User: What is the target, and where does the binder sit on it?

Advisor: It is a VapC family toxin from a type II toxin-antitoxin system of a Euryarchaeota archaeon. The site is a mostly helical surface with a short loop, mixing hydrophobic and charged side chains.

User: Here is the target sequence: MSEEEAIEGGRLERIYLDTCVWCRLFDELDHERIMEEFRAIVRILDKARMGRLVIVKSEVLFYEISRMTGDERDTVERLIDEISDEMIRTTVKTKEVMEDLVSECGLNPVDALHIALAIEHDVDLFLTTDSEILNKRDCIEHYGVDVKNPVEYGAGIDGC

And here is the starting design, a 63-residue minibinder: QEEEEEEEEELKELLKMLMKKLMRMKEYLREKGGEDEEEVEEELEAAIRFFSAIWKAAMKAFQ

Co-folded model of the target and the binder:
């Protein structure tokens, strides 16, 4: 099935970008890994701007960004609002899922909260550059959300 | 008036940052090699569209 046919089928892929992914856009591009992650994030966000996928945002994302001390904080917050129209919010179930992720997968509580939100709201893909989260993807994916580094996005689609 | 000068300086610094990133990306793609010119141009166009979004977001902060 072509990508265009999937879009016309009425459901777009919904993607949650971790705080570190948003902030990577403002990092110095002085390492090949950082450059490749930057390029991947730009491609993903450009697709979102064109309406080809949905980027979600959350209370937890804005909370973490609000605690940043750099000059780019306000710009990051506004960029997220420019790209995303879908806010997902914590519910009573979010705490239960978060606690499961901490105990079963060894995630720290803030990471588990991001991921719990993604799971609870049926997000398709959680993107992160954090190796501690990526190292635990096999456990996390049992809960129904895919976990990838941005450079891994689209690799299976291009598997010609 | 002092607020306008501060806002203008912040926007100039953001513009310098965005232009630096575009130049670094262009240099990287050129050094990587093996890609045809059409593929490089398409990626640079995507980056320019995205940088325009960053600029737009920053402009909203100063209105």
């Amino acid at each position: 099935m072509s990508e265009e046919e999937a879009i016309e089928g009425g459901r777009l892929e919904r993607i949650y970008l971790d705080t570190c992914v948003w902030c990577r856009l403002f990092d110095e591009l002085d390492h090949e890994r950082i450059m490749e992650e930057f390029r991947a994030i730009v491609r993903i966000l450009d697709k979102a701007r064109m309406g080809r996928l949905v980027i979600v945002k959350s209370e937890v994302l804005f909370y973490e960004i609000s605690r940043m001390t750099g000059d780019e904080r306000d710009t990051v917050e506004r960029l997220i609002d420019e790209i995303s129209d879908e806010m997902i919010r914590t519910t009573v179930k979010t705490k239960e899922v978060m606690e499961d992720l901490v105990s079963e997968c060894g995630l720290n509580p803030v990471d588990a909260l991001h991921i719990a939100l993604a799971i609870e709201h049926d997000v398709d893909l959680f993107l992160t550059t954090d190796s501690e989260i990526l190292n635990k993807r096999d456990c996390i994916e049992h809960y129904g959300v895919d976990v990838k580094n941005p450079v891994e996005y689209g690799a299976g689609i291009d598997g010609c | 008036q002092e607020e306008e000068e501060e806002e203008e300086e912040e926007l100039k610094e953001l513009l310098k940052m965005l232009m630096k990133k575009l130049m670094r990306m262009k240099e990287y793609l050129r050094e990587k090699g093996g890609e045809d010119e059409e593929e490089v141009e398409e990626e640079l166009e995507a980056a320019i569209r995205f940088f325009s979004a960053i600029w737009k977001a920053a402009m909203k902060a100063f209105q």

Advisor: All structures and effects on binding here are computed, with nothing measured. The binder lays two helices against the site. Each round is compared with the parent sequence, the best design up to that point.

User: Would glutamate in place of Ala46, with phenylalanine in place of Arg49, give me a better binder?

Advisor: No, a worse one is predicted. In the parent, Ala46 rests against the target's Asp46, and Arg49 forms a salt bridge with it. The variant has no reliable pose, but losing that bridge while adding a negative charge nearby is plausibly unfavorable.

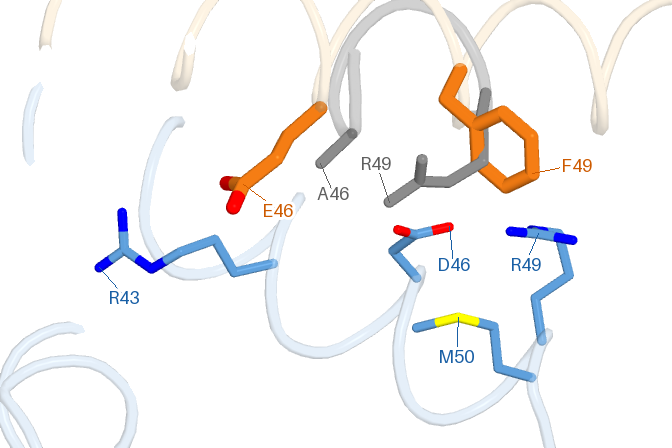
Glutamate 46 and phenylalanine 49 near the target's Asp46 and Arg49, with old side chains gray, new ones orange and target residues blue. The close-ups each come from a single predicted structure, whose polar contacts are dashed; the description keeps to bonds found in a majority of the models.

User: Say whether arginine in place of Tyr28, with tyrosine in place of Ala61, raises binding.

Advisor: It doesn't; predicted binding falls sharply. Tyr28 lies across the target's Glu32, Met35, Glu36 and Arg39, hydrogen bonding to Glu36, while Ala61 meets the target's Arg78. The variant cannot be placed with confidence, so the lost ring and the added bulk are both suspects.

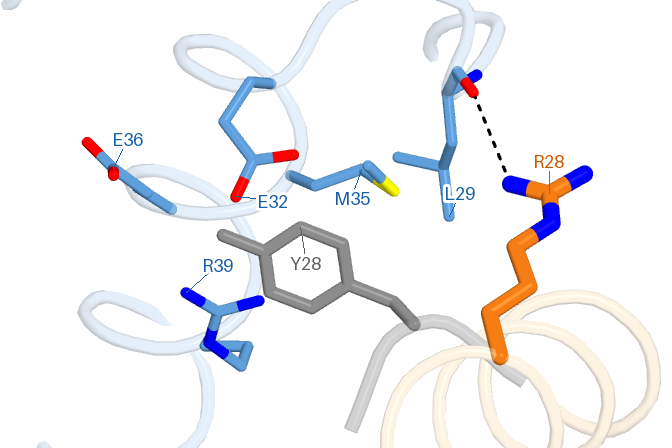
Arginine in place of Tyr28, with the target's Glu32, Met35, Glu36 and Arg39.

User: Does methionine in place of Arg24, with lysine in place of Ala46, hurt binding?

Advisor: Yes, badly, by prediction. Methionine cannot make Arg24's hydrogen bond to the backbone of the target's Leu29. Lysine might seem to suit the target's Asp46, but no dependable pose emerges to show such a pairing.

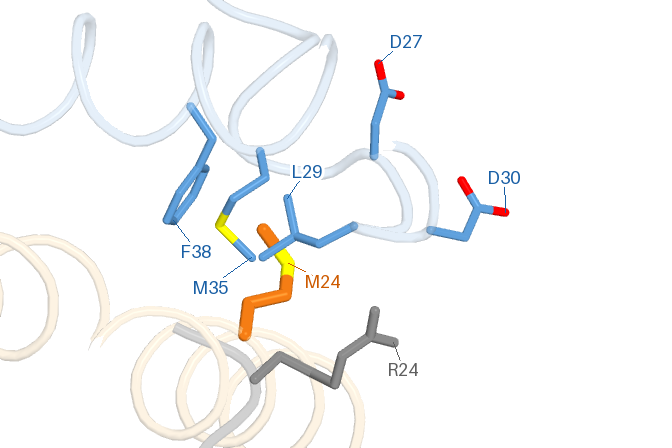
Methionine in place of Arg24, overlaid on the parent's pose near the target's Leu29 and Met35.

User: Should glutamine in place of Lys21, with leucine in place of Phe50, bind worse than the parent?

Advisor: No, it should bind far better, and it becomes the parent sequence. Gln21 keeps lysine's contacts with the target's Leu29, Phe38 and Asp27 backbone, gives up Phe26, and adds a hydrogen bond to the Leu25 backbone. An amide can both donate and accept hydrogen bonds, which suits a loop edge. Leu50 still meets the target's Leu25, Val42 and Leu45, though no longer Leu79. The binder's Met25 and Leu29 now reach the target's Phe38 and Arg39, respectively. The helices may seat better, but the credit belongs to the pair.

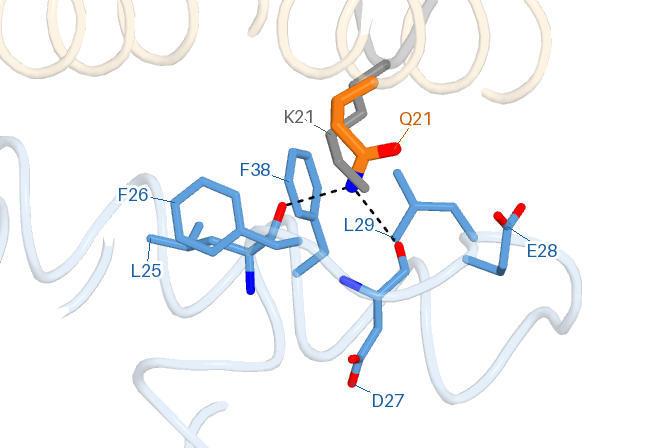
Glutamine in place of Lys21, with the target's Leu25, Asp27, Leu29 and Phe38.

User: Would glutamine in place of Leu18, with aspartate in place of Lys32, improve on that?

Advisor: No, a far worse binder is expected, with an uncertain pose. Leu18 only grazes the target's Phe26, though it may support the binder's fold. Lys32 pairs with the target's Glu36, which aspartate would probably repel.

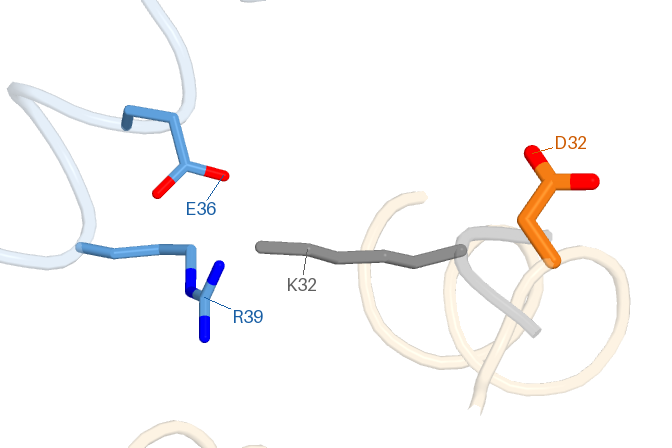
Aspartate in place of Lys32, overlaid on the parent's pose beside the target's Glu36 and Arg39.

User: Tell me whether arginine in place of Met25, with tyrosine in place of Ala61, raises binding.

Advisor: It doesn't; modelled binding drops steeply, and the placement is unreliable. Met25 lies against the target's Phe38, where a charge may be costly to bury. Tyrosine again replaces the small side chain facing the target's Arg78, so the cause is ambiguous.

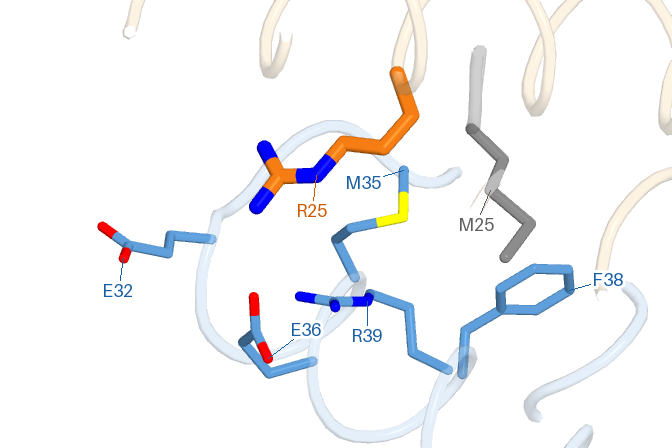
Arginine in place of Met25, overlaid on the parent's pose near the target's Met35 and Phe38.

User: Does arginine in place of Lys20, with methionine in place of Leu50, hurt?

Advisor: Yes, it hurts predicted binding. Arg20 keeps the salt bridge to the target's Glu28, and Met50 keeps leucine's partners. However, Gln21 loses the target's Leu25 backbone and Phe38, suggesting that even conservative mutations can shift the fit.

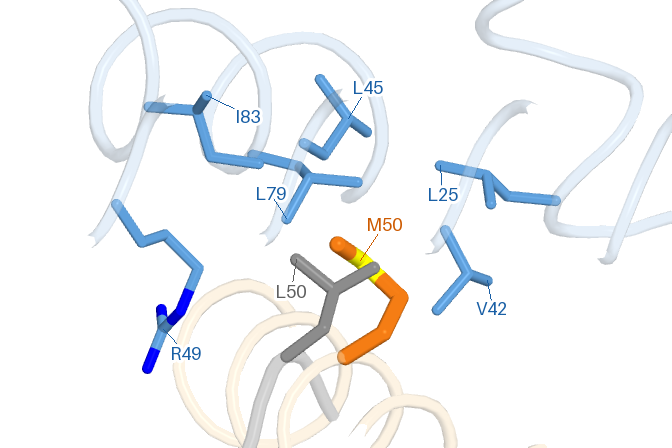
Methionine in place of Leu50, among the target's Leu25, Val42 and Leu45.

User: Should threonine in place of Ala46, with tyrosine in place of Phe51, bind worse?

Advisor: Yes, it should bind far worse. Position 46 still touches the target's Asp46, and position 51 its Phe38, but the binder's Gln21 and Met25 both lose Phe38. The added hydroxyl or threonine's branching may disturb that cluster.

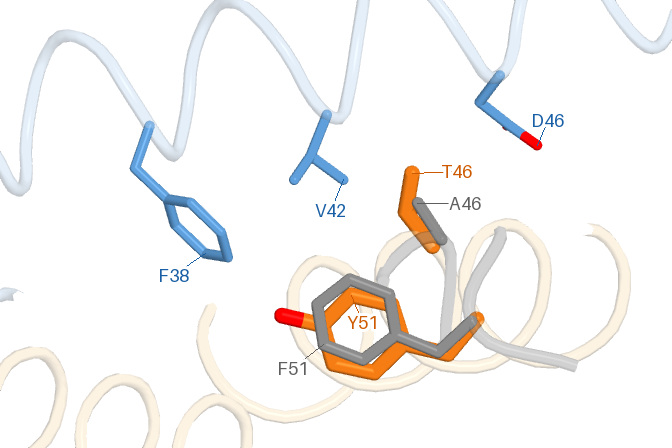
Threonine 46 and tyrosine 51, with the target's Phe38, Val42 and Asp46.

User: Would I gain from methionine in place of Arg24 and phenylalanine in place of Ala47?

Advisor: No, the prediction is much worse. Met24 still touches the target's Leu29 but loses the backbone hydrogen bond. Where Ala47 only brushes the target's Val42, Phe47 presses against Val42 and Phe38. The binder's Met25 and Phe51 lose Phe38, so the new ring may crowd them out.

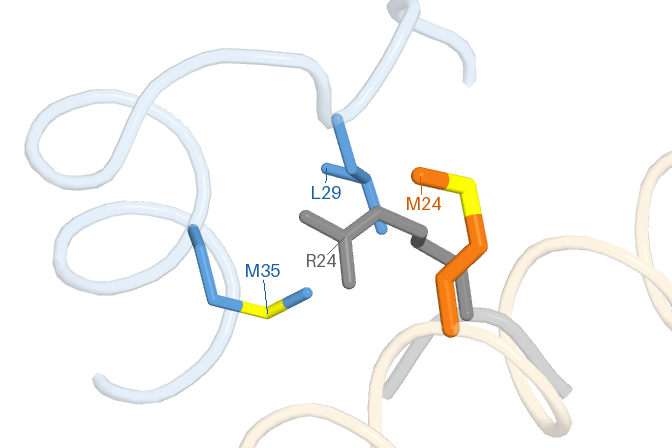
Methionine in place of Arg24, beside the target's Leu29 and Met35.

User: Say whether leucine in place of Glu10, with methionine in place of Arg49, raises binding.

Advisor: It doesn't; computed binding is lower. Leu10 removes a like charge near the target's Asp74 but makes no lasting contact. Met49 rests against the target's Arg49 and gives up the bridge to Asp46, while the binder's Leu50 loses the target's Leu25. Easing repulsion apparently does not repay those losses.

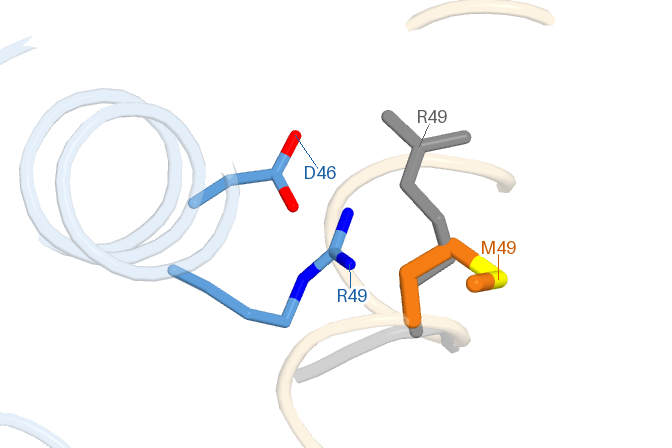
Methionine in place of Arg49, with the target's Asp46 and Arg49.

User: Does alanine in place of Arg24, with leucine in place of Glu35, hurt binding?

Advisor: No, it is predicted to help, and both mutations enter the parent sequence. Ala24 still touches the target's Leu29 without arginine's hydrogen bond, so that bond appears dispensable. In the binder's loop, Glu35 has no stable partner by this stage, and Leu35 just brushes the target's Arg39. These small contact changes don't explain the gain or assign it to either mutation.

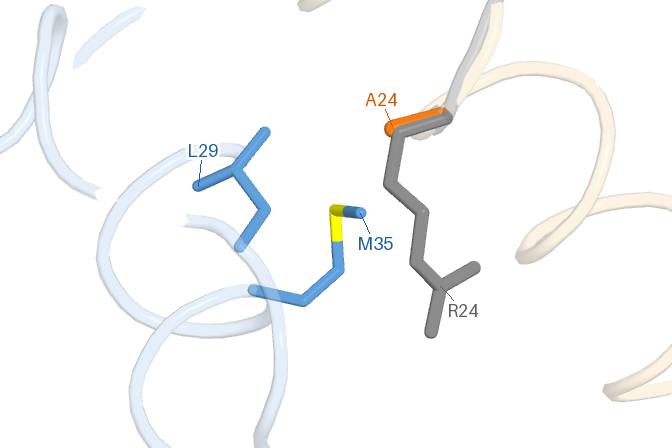
Alanine in place of Arg24, beside the target's Leu29 and Met35.

User: Should phenylalanine in place of Met17, with valine in place of Ala61, bind worse than this parent?

Advisor: Yes, it should bind worse. Phe17 meets the target's Phe26 as methionine does, and Val61 reaches the target's Asp74 as well as Arg78. But Gln21 loses the target's Leu25 backbone and Phe38, perhaps because the extra bulk displaces the first helix.

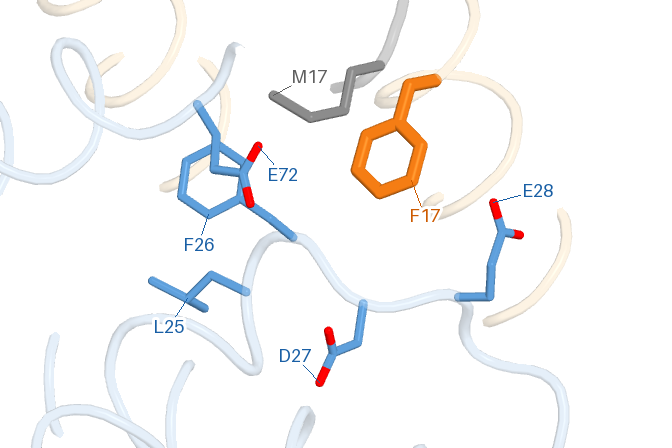
Phenylalanine in place of Met17, near the target's Leu25, Phe26 and Glu28.

User: Would alanine in place of Glu5, again with phenylalanine in place of Met17, give a better binder?

Advisor: No, a worse one is predicted. Position 5 has no steady target contact either way. Phe17 stays against the target's Phe26, and Gln21 again loses the target's Phe38. The repetition points toward the rigid ring, without isolating it.

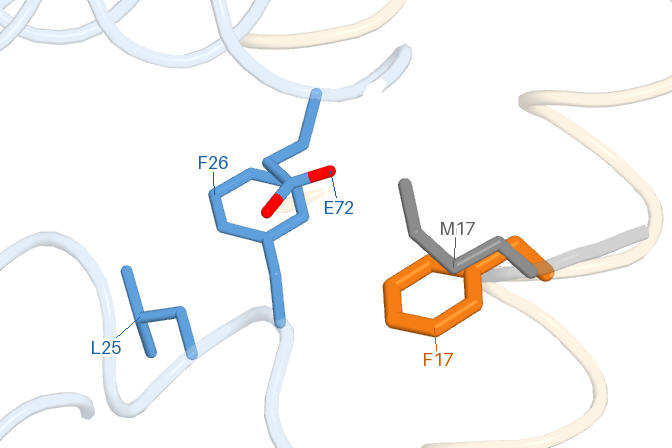
Phenylalanine in place of Met17, with the target's Leu25, Phe26 and Glu72.

User: Tell me whether alanine in place of Leu29, with arginine in place of Lys60, raises binding.

Advisor: It doesn't; expected binding is far lower, with no trustworthy pose. The binder's Leu29 leans on the target's Arg39, while Lys60 has no regular partner. Shortening the leucine is the likelier cause, since it could remove support at the interface or between the helices.

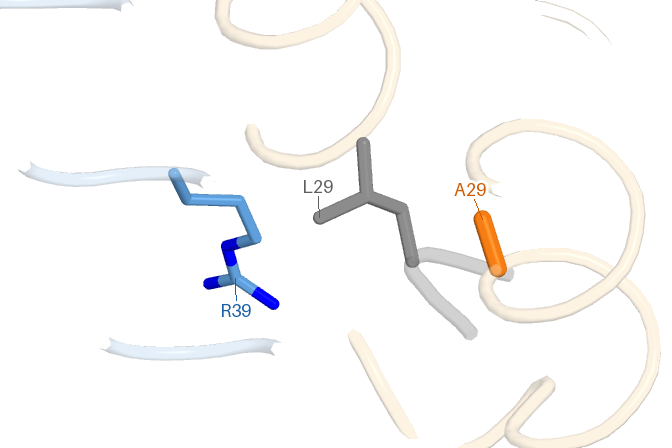
Alanine in place of the binder's Leu29, beside the target's Arg39.

User: Does glutamate in place of Met25, with phenylalanine in place of Tyr28, hurt?

Advisor: Yes, predicted binding suffers greatly, and the pose is unresolved. Glutamate would put a charge where methionine meets the target's Phe38, and phenylalanine lacks the hydroxyl for bonding to the target's Glu36. Either could matter.

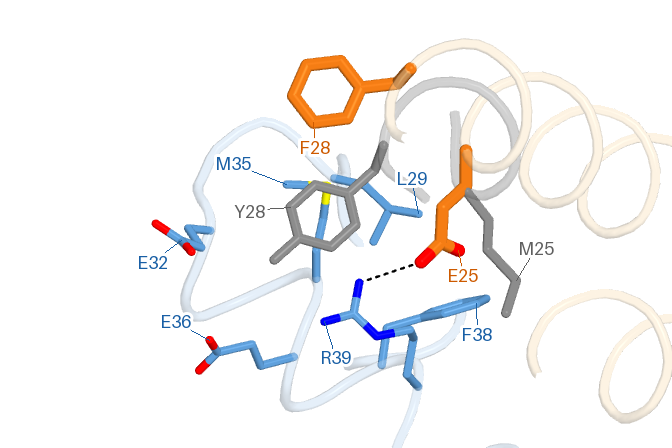
Glutamate 25 and phenylalanine 28, with the target's Met35, Glu36, Phe38 and Arg39.

User: Should glutamate in place of Lys32, with proline in place of Ala46, bind worse?

Advisor: Yes, it should bind much worse. Position 32 loses its bridge to the target's Glu36, and Tyr28 loses its hydrogen bond there too. Pro46 only skims the target's Val42, Arg43 and Asp46, and probably distorts the binder's second helix.

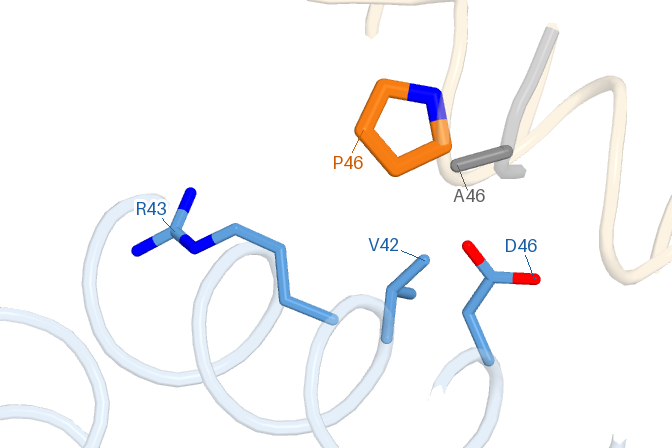
Proline in place of Ala46, near the target's Val42, Arg43 and Asp46.

User: Would glutamate in place of Lys32, with tyrosine in place of Arg49, be worth ordering?

Advisor: No, it is modelled as a far worse binder. The salt bridges to the target's Glu36 and Asp46 both vanish. The glutamate finds no steady partner despite the target's nearby Arg39, and Tyr49 lies against the target's Arg49, apparently a poor exchange.

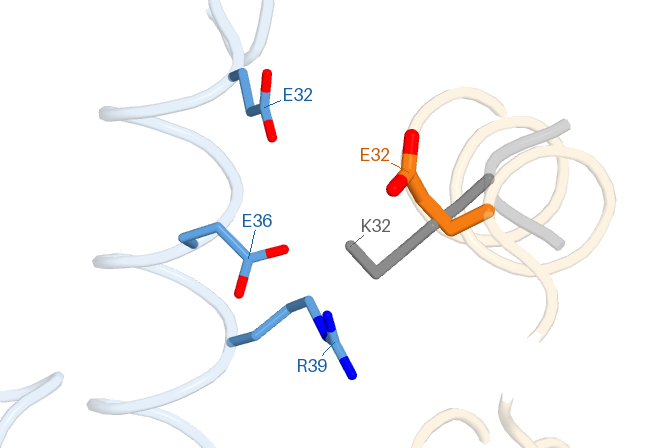
Glutamate in place of Lys32, with the target's Glu32, Glu36 and Arg39.

User: Say whether asparagine in place of Lys20, with phenylalanine in place of Arg49, raises binding.

Advisor: It doesn't; predicted binding falls. Asn20 loses the bridge to the target's Glu28, and Phe49 trades the bridge to Asp46 for contact with the target's Arg49. Neutral side chains seem to serve these acidic partners less well.

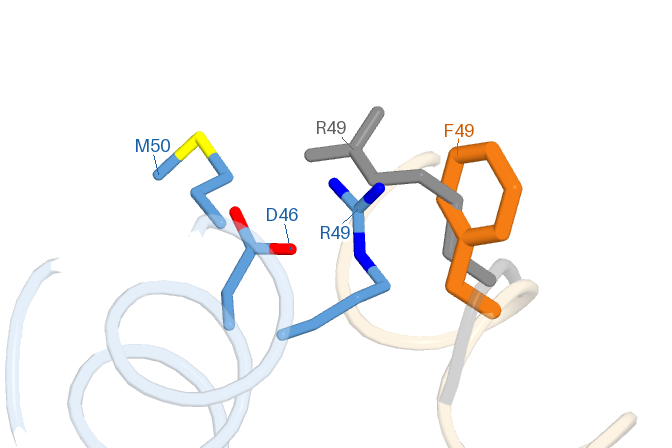
Phenylalanine in place of Arg49, near the target's Asp46, Arg49 and Met50.

User: Which design is best overall?

Advisor: The one carrying Gln21, Ala24, Leu35 and Leu50. It is predicted to bind far better than the start, with a confidently modelled interface.

Its sequence is: QEEEEEEEEELKELLKMLMKQLMAMKEYLREKGGLDEEEVEEELEAAIRLFSAIWKAAMKAFQ

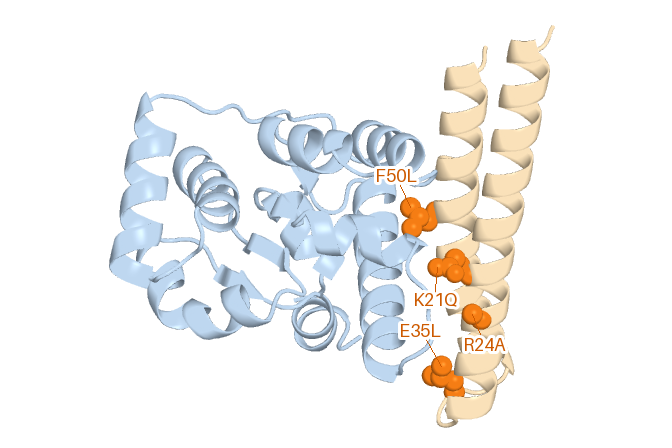
The final complex, with the target pale blue, the binder pale orange and side chains that differ from the start as orange spheres.

User: So what does this target want from a binder?

Advisor: The predictions favor a close, uncrowded hydrophobic center. The binder's Met25 and Phe51 meet the target's Phe38, Met17 and Ile54 cover its Phe26, and Leu50 sits among its Leu25, Val42 and Leu45. Gln21 offers an amide to the backbone of the target's Leu25 and Asp27, with a small Ala24 nearby. Tyr28 supplies a ring and a hydrogen bond to the target's Glu36, and the binder's Leu29 lies against the target's Arg39.

Around that center, they favor positive side chains at binder positions 20, 32 and 49, facing the target's Glu28, Glu36 and Asp46, plus Glu43 opposite the target's Arg39.

They disfavor designs with a charge at binder position 25, an acid at 32, a neutral residue at 49, phenylalanine at 17, methionine at 24, or a larger replacement for alanine at 46, 47 or 61. Since the mutations all come in pairs, these preferences are inferences, firmest where the same pattern recurs with different partners.